# A nanobody against Gemella ribosome-binding factor A

The starting design was a 121-residue nanobody directed at ribosome-binding factor A from Gemella. All structures and outcomes here are predictions from a structural model, plausible but not verified by measurement.

Target sequence: MSELRVNRLAEQIKKEITYVLATKVKNHDLGFVTVTEVALTGDYSQAKVFYTVLGGEREKEKTKEAFKKIKGFVKSEVAKKIKIRKFPELIFQYDTTAEYALHIESLIASVSKKENNEE

Starting nanobody: QVQLQESGGGLVQPGGSLRLSCAASGFPIGLHIMYWVRQAPEKGLEWVSTITANRGITYYADSVKGRFTVSRDNAKNTLYLQMNSLKPEDAAQYYCAKYSKSIEGKASFYRGQGTQVTVSS

This is the structural model for those sequences.
Amino acid sequence: MSELRVNRLAEQIKKEITYVLATKVKNHDLGFVTVTEVALTGDYSQAKVFYTVLGGEREKEKTKEAFKKIKGFVKSEVAKKIKIRKFPELIFQYDTTAEYALHIESLIASVSKKENNEE
Amino acid sequence: QVQLQESGGGLVQPGGSLRLSCAASGFPIGLHIMYWVRQAPEKGLEWVSTITANRGITYYADSVKGRFTVSRDNAKNTLYLQMNSLKPEDAAQYYCAKYSKSIEGKASFYRGQGTQVTVSS
């Protein structure tokens, strides 16, 4: 699969997961989740779904446990919209870097590139 | 491919206003965390503002809070920074940036070429 097509797939998955989490999941322990990035693994069999959640350590732990329970449902709902032969397995991972990037200047040095990156 | 192009910079007097634009391509801007950062001569990059994915919650550095407003137009795939009550210390090259994270979990940022803001008395 070309890198361009892989990136398009990742963006489609991100869009559909965001929608499903916002509108179709009823697990109250999920909390106020934001999907920050979706990345496919090297063999493209798995999609890492990076997220943040509003709150402290208690809310982070509740959200982590909620994802374990809803993972199959989320995959099923997203796979209905994204027509590919084998839909990747979803791996939900908390994004500690995104939390810092919202508020903390210590991460600013990583934006030192002067032009748009290649894909 | 991800591309970002900043525009709207220029020369203004103290107290003046400018509106910066950041045209994005290769990704839907409303689904991504976007930033404004700036760099003055002799200084490193300084975070200015963040707008979050989806809901578009905004955050500002203390130095610009109340004077700057970040916004976006998802239909035009464009990020904006409205800068009011400009001060000489706001003079800098302004960049928009997109958060990204690799499969390995490494954070990185895409940014454009920037647009220069000059504030002269």

Residues are numbered sequentially along each chain, without an antibody numbering scheme.

The binder's CDR3 lay across the target's strands and an adjoining loop, with binder I103 against target A39, L40, T41 and K48, and binder Y99 and K101 meeting target D95. In CDR1, L31 and H32 faced the target helix bearing E11, K14 and K15. Framework residues L45 and W47 rested against the target's C-terminal region. Each round mutated the best design so far, called the incumbent.

## Round 1: L31I

L31I was predicted to do essentially nothing to binding. Both isomers made a backbone hydrogen bond to target K14 and lay against K15. Isoleucine's added packing on target K14 brought no clear benefit, and the starting design stayed.

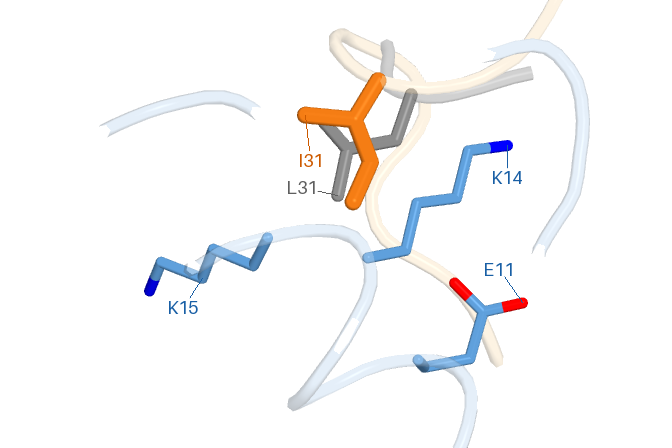
L31I, with the old side chain in gray, the new one in orange, and target E11, K14 and K15 in blue. Dashes in these pictures mark polar contacts in a single prediction; the description keeps to bonds found in a majority of the models.

## Round 2: I103F

The modelled interface with I103F was better than the incumbent's. Phenylalanine kept the contacts with target A39, T41 and K48, including the backbone hydrogen bond to K48, and exchanged L40 for Q46. Binder K101 also gained a backbone hydrogen bond to target E37. A broad, flat ring may cover this strand surface better than a branched chain does. I103F was carried forward.

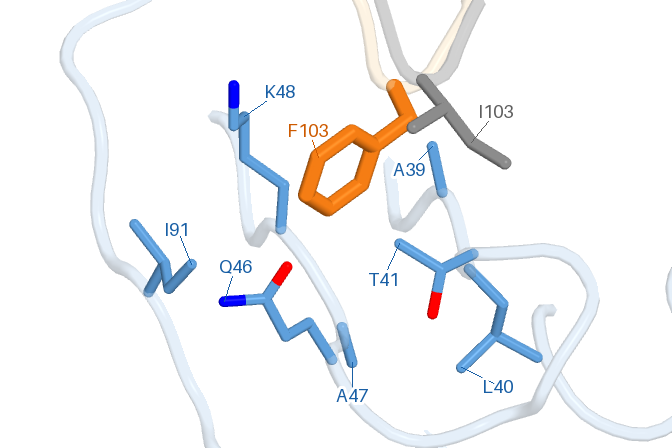
I103F beside target A39, L40, T41, Q46 and K48.

## Round 3: K98L

With K98L, the complex was expected to be about as stable as before. Lysine had only grazed target E37, and leucine only grazed target L4. Binder V2 and F27 gained contacts near the target's N-terminus, while binder H32 and S100 lost hydrogen bonds to target K14 and E37, respectively. These changes may have cancelled out, and lysine was retained.

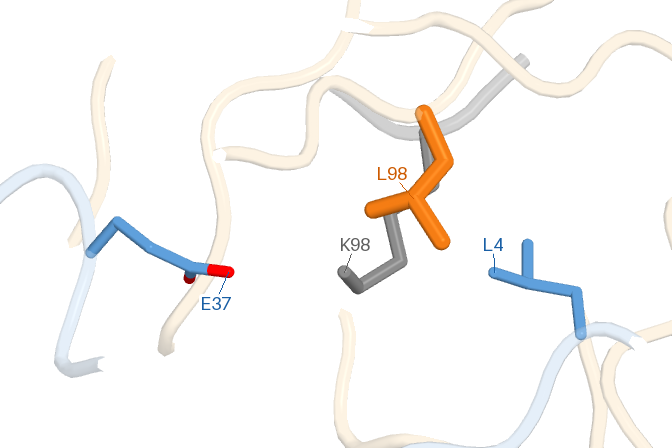
K98L with target L4 and E37.

## Round 4: G105I

The G105I variant was predicted to engage the target far less strongly than the incumbent did. Glycine had sat just within reach of target F50, but the mutant could not be placed reliably, leaving no contacts to compare. The loop may need glycine's small size or its unusual backbone freedom. Glycine stayed.

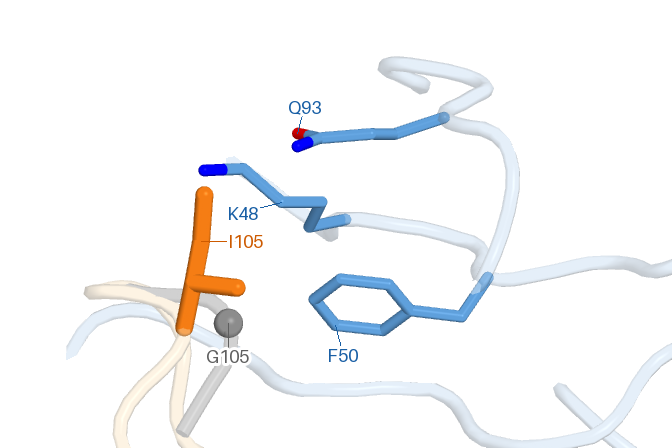
G105I near target K48, F50 and Q93.

## Round 5: S100N

Bearing S100N, the binder had roughly unchanged predicted affinity. Serine's hydrogen bond to target E37 gave way to simple packing, and binder K101 lost its backbone bond to the same residue. Binder F103 gained target I91, while binder F109 lost target I104. Neither hydrogen bond appeared indispensable, and the incumbent stood.

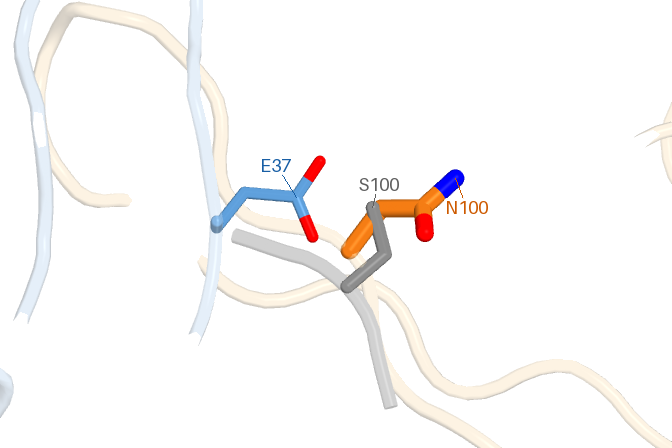
S100N next to target E37.

## Round 6: K101T

K101T was judged worse than the incumbent in computed binding. Lysine had formed a salt bridge with target D95, hydrogen-bonded to T97 and, through its backbone, to E37, and lain along E37, F50 and D95. Threonine kept only the F50 contact, and binder I33, S100 and F109 each lost an interaction. A short, neutral side chain probably could not replace lysine's reach and charge, so lysine remained.

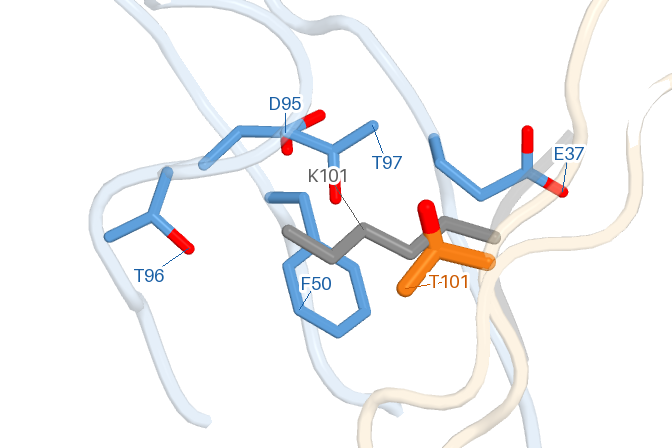
K101T among target E37, F50, D95 and T97.

## Round 7: S102T

The prediction for S102T was no real change in binding. Both residues merely brushed target A39 and F50, so the extra methyl group apparently had little to act on. The mutation was not kept.

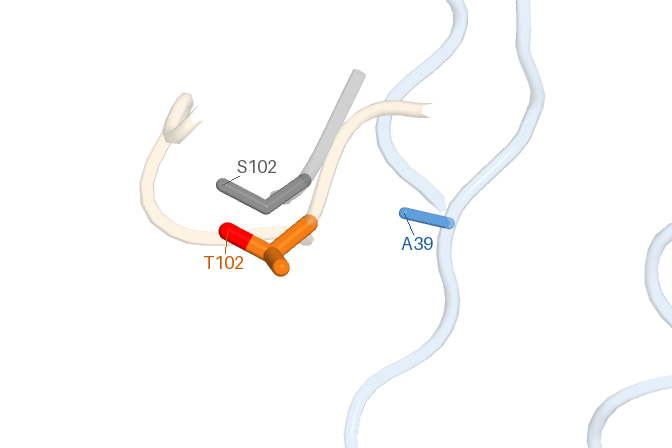
S102T beside target A39.

## Round 8: K106Y

The computed interface with K106Y was about equal to the incumbent's. Neither side chain held a lasting contact with the target, and losing the packing between binder F109 and target I108 carried no evident cost. The incumbent was unchanged.

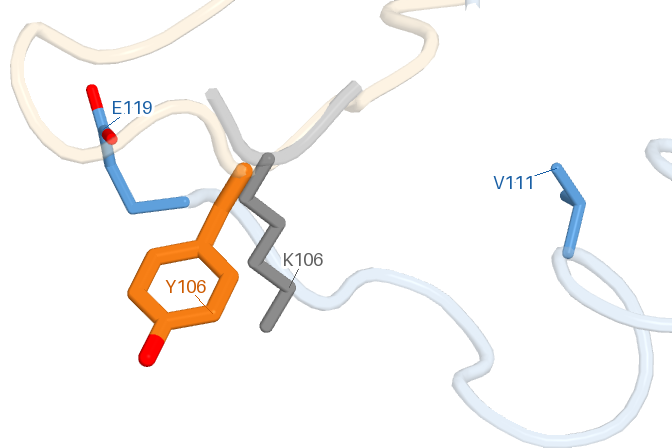
K106Y with target V111 and E119.

## Round 9: F103L

On acquiring F103L, the binder was expected to form a less stable complex. Leucine reproduced the earlier isoleucine's contacts, touching target L40 but missing Q46, and the hydrogen bonds from binder S100 and K101 to target E37 disappeared. Both aliphatic residues thus trailed phenylalanine, suggesting that the ring's shape mattered beyond hydrophobicity alone. Phenylalanine stayed.

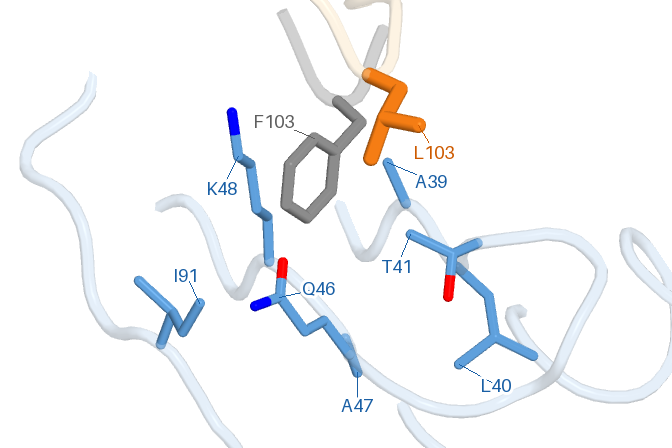
F103L beside target A39, L40, T41, Q46 and K48.

## Round 10: F109L

In the model, the F109L variant engaged the target more strongly than the incumbent did. Phenylalanine had touched target I104, L107, I108 and V111, whereas leucine reached only L107 and V111. Binder F103 gained target L40, and binder S100 lost its bond to target E37. The contacts do not readily explain the gain, though a smaller residue may have let CDR3 settle better. F109L joined I103F in the incumbent.

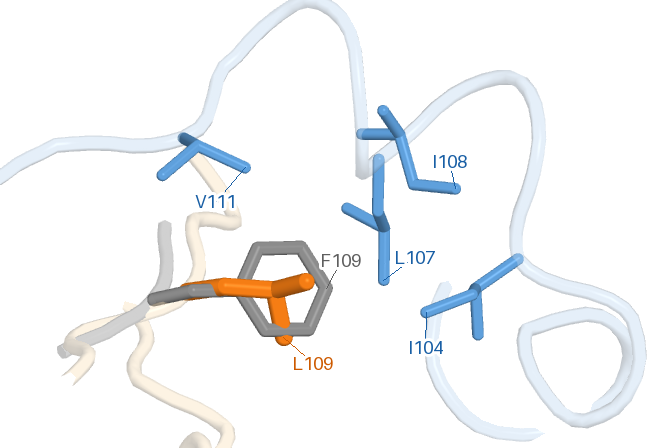
F109L with target I104, L107, I108 and V111.

## Round 11: Y35I

With Y35I, the binder held the target with about the same predicted strength. Tyrosine had rested on target I104, while isoleucine found no steady partner, so that contact probably contributed little. Tyrosine was retained.

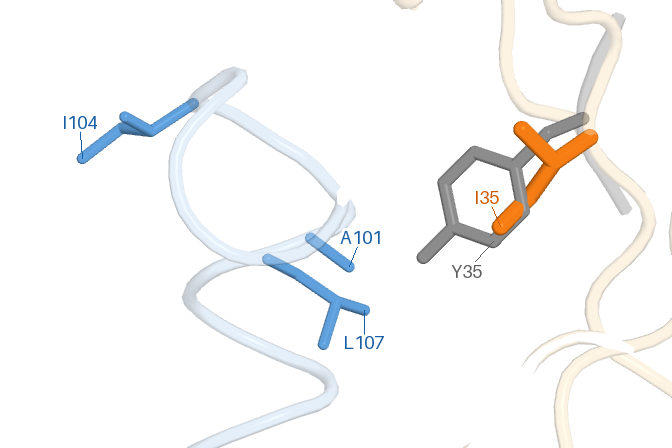
Y35I near target A101, I104 and L107.

## Round 12: Y110F

Predicted binding of Y110F was judged equivalent to the incumbent's. Neither ring engaged the target consistently in this comparison, which may be why the hydroxyl was dispensable. The incumbent stood.

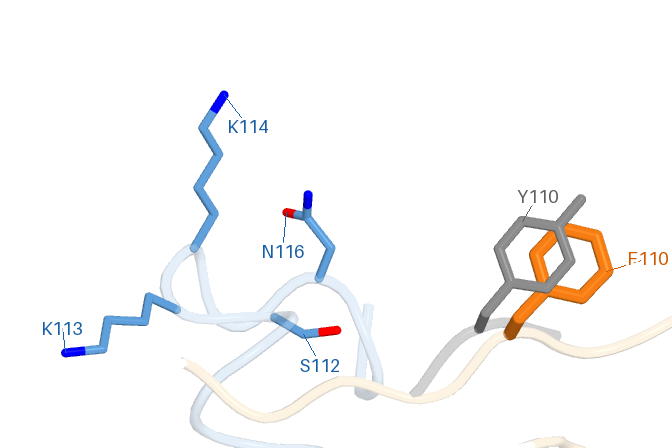
Y110F with target S112, K113, K114 and N116.

## Round 13: P28I

P28I was predicted to enhance binding. Proline had scarcely reached target E11, whereas isoleucine made a backbone hydrogen bond to it and packed against target K15. Proline lacks an amide hydrogen, so replacing it plausibly supplied a donor for the glutamate. Binder L31 also gained packing on target K14, and binder Y35 on target A101. P28I was carried forward.

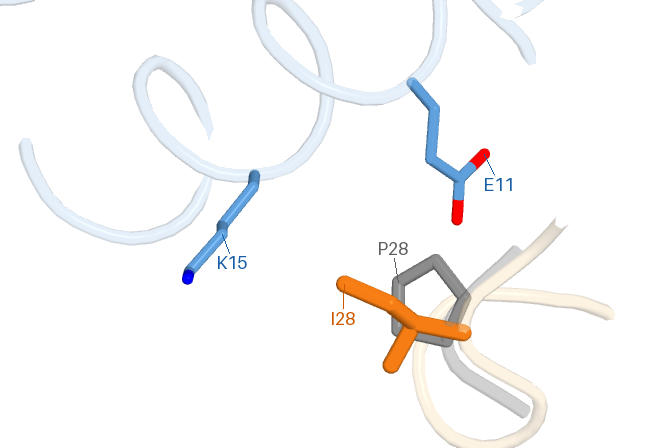
P28I beside target E11 and K15.

## Round 14: K101H

The modelled interface with K101H was far worse than the incumbent's. Histidine preserved the packing and the backbone bond to target E37, but the salt bridge to D95 became a hydrogen bond, and the bond to T97 became packing. Binder I33 and Y99 also lost packing on target T36 and D95, respectively. Histidine is mostly neutral, so this result, like threonine's, pointed to a need for charge, although the contacts do not fully explain the size of the drop. Lysine stayed.

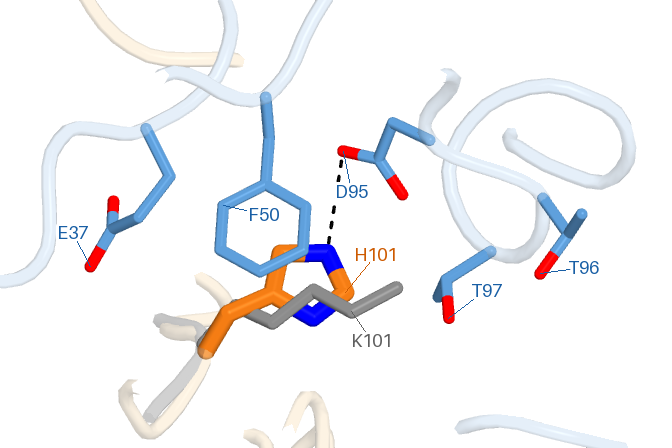
K101H among target E37, F50, D95 and T97.

## Round 15: T50Y

With T50Y, the complex was expected to remain about as stable. Threonine had touched target L102, while tyrosine made no lasting contact, and binder Y35, Y99 and F103 each shed a packing interaction. Why these losses cost so little was unclear. Threonine was kept.

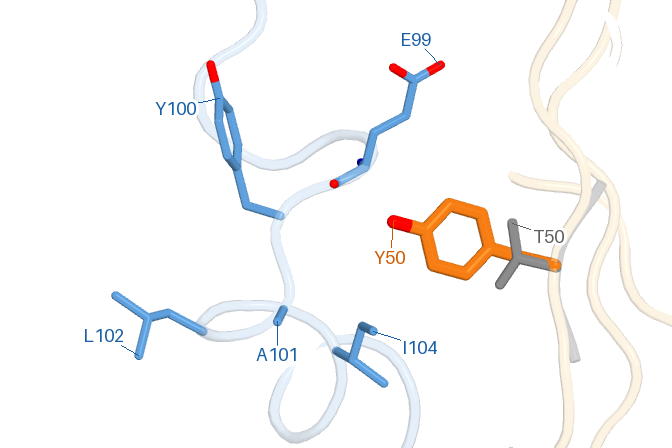
T50Y near target Y100, A101, L102 and I104.

## Round 16: S108W

The S108W variant was computed to engage the target about as strongly as the incumbent did. Serine had skimmed target V111 and S112, and tryptophan only skimmed L107 and N116, while binder Y35 lost target A101. The large ring apparently found nowhere to bury itself and was not adopted.

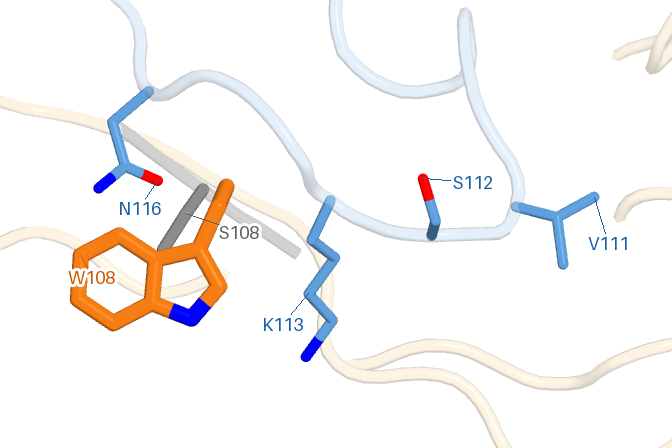
S108W with target V111, S112, K113 and N116.

## The final design: P28I, I103F and F109L

The best design of the series combined P28I, I103F and F109L. Its predicted binding was far better than the starting design's, and its interface was modelled with confidence.

Final sequence: QVQLQESGGGLVQPGGSLRLSCAASGFIIGLHIMYWVRQAPEKGLEWVSTITANRGITYYADSVKGRFTVSRDNAKNTLYLQMNSLKPEDAAQYYCAKYSKSFEGKASLYRGQGTQVTVSS

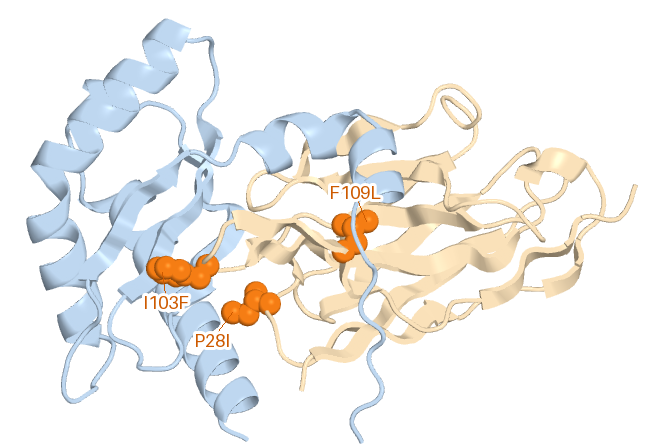
The final complex, with the target in pale blue, the binder in pale orange, and the side chains from P28I, I103F and F109L as orange spheres.

## What this target wants from a binder

The predictions favored a CDR3 anchored by two side chains: a long, positive lysine at binder position 101, reaching target D95 and T97, and an aromatic ring at 103, covering the surface around target A39, Q46 and K48. They preferred leucine to phenylalanine at binder 109, facing target L107 and V111. In CDR1 they preferred isoleucine to proline at 28, probably for its free backbone amide and its packing on target K15. Binder H32 and Y99 also supplied hydrogen bonds, but were never varied.

The changes to avoid were threonine or histidine at binder 101, aliphatic residues at 103, and a bulky, branched replacement for G105. Larger rings at the loosely engaged binder positions 106 and 108 brought no predicted benefit.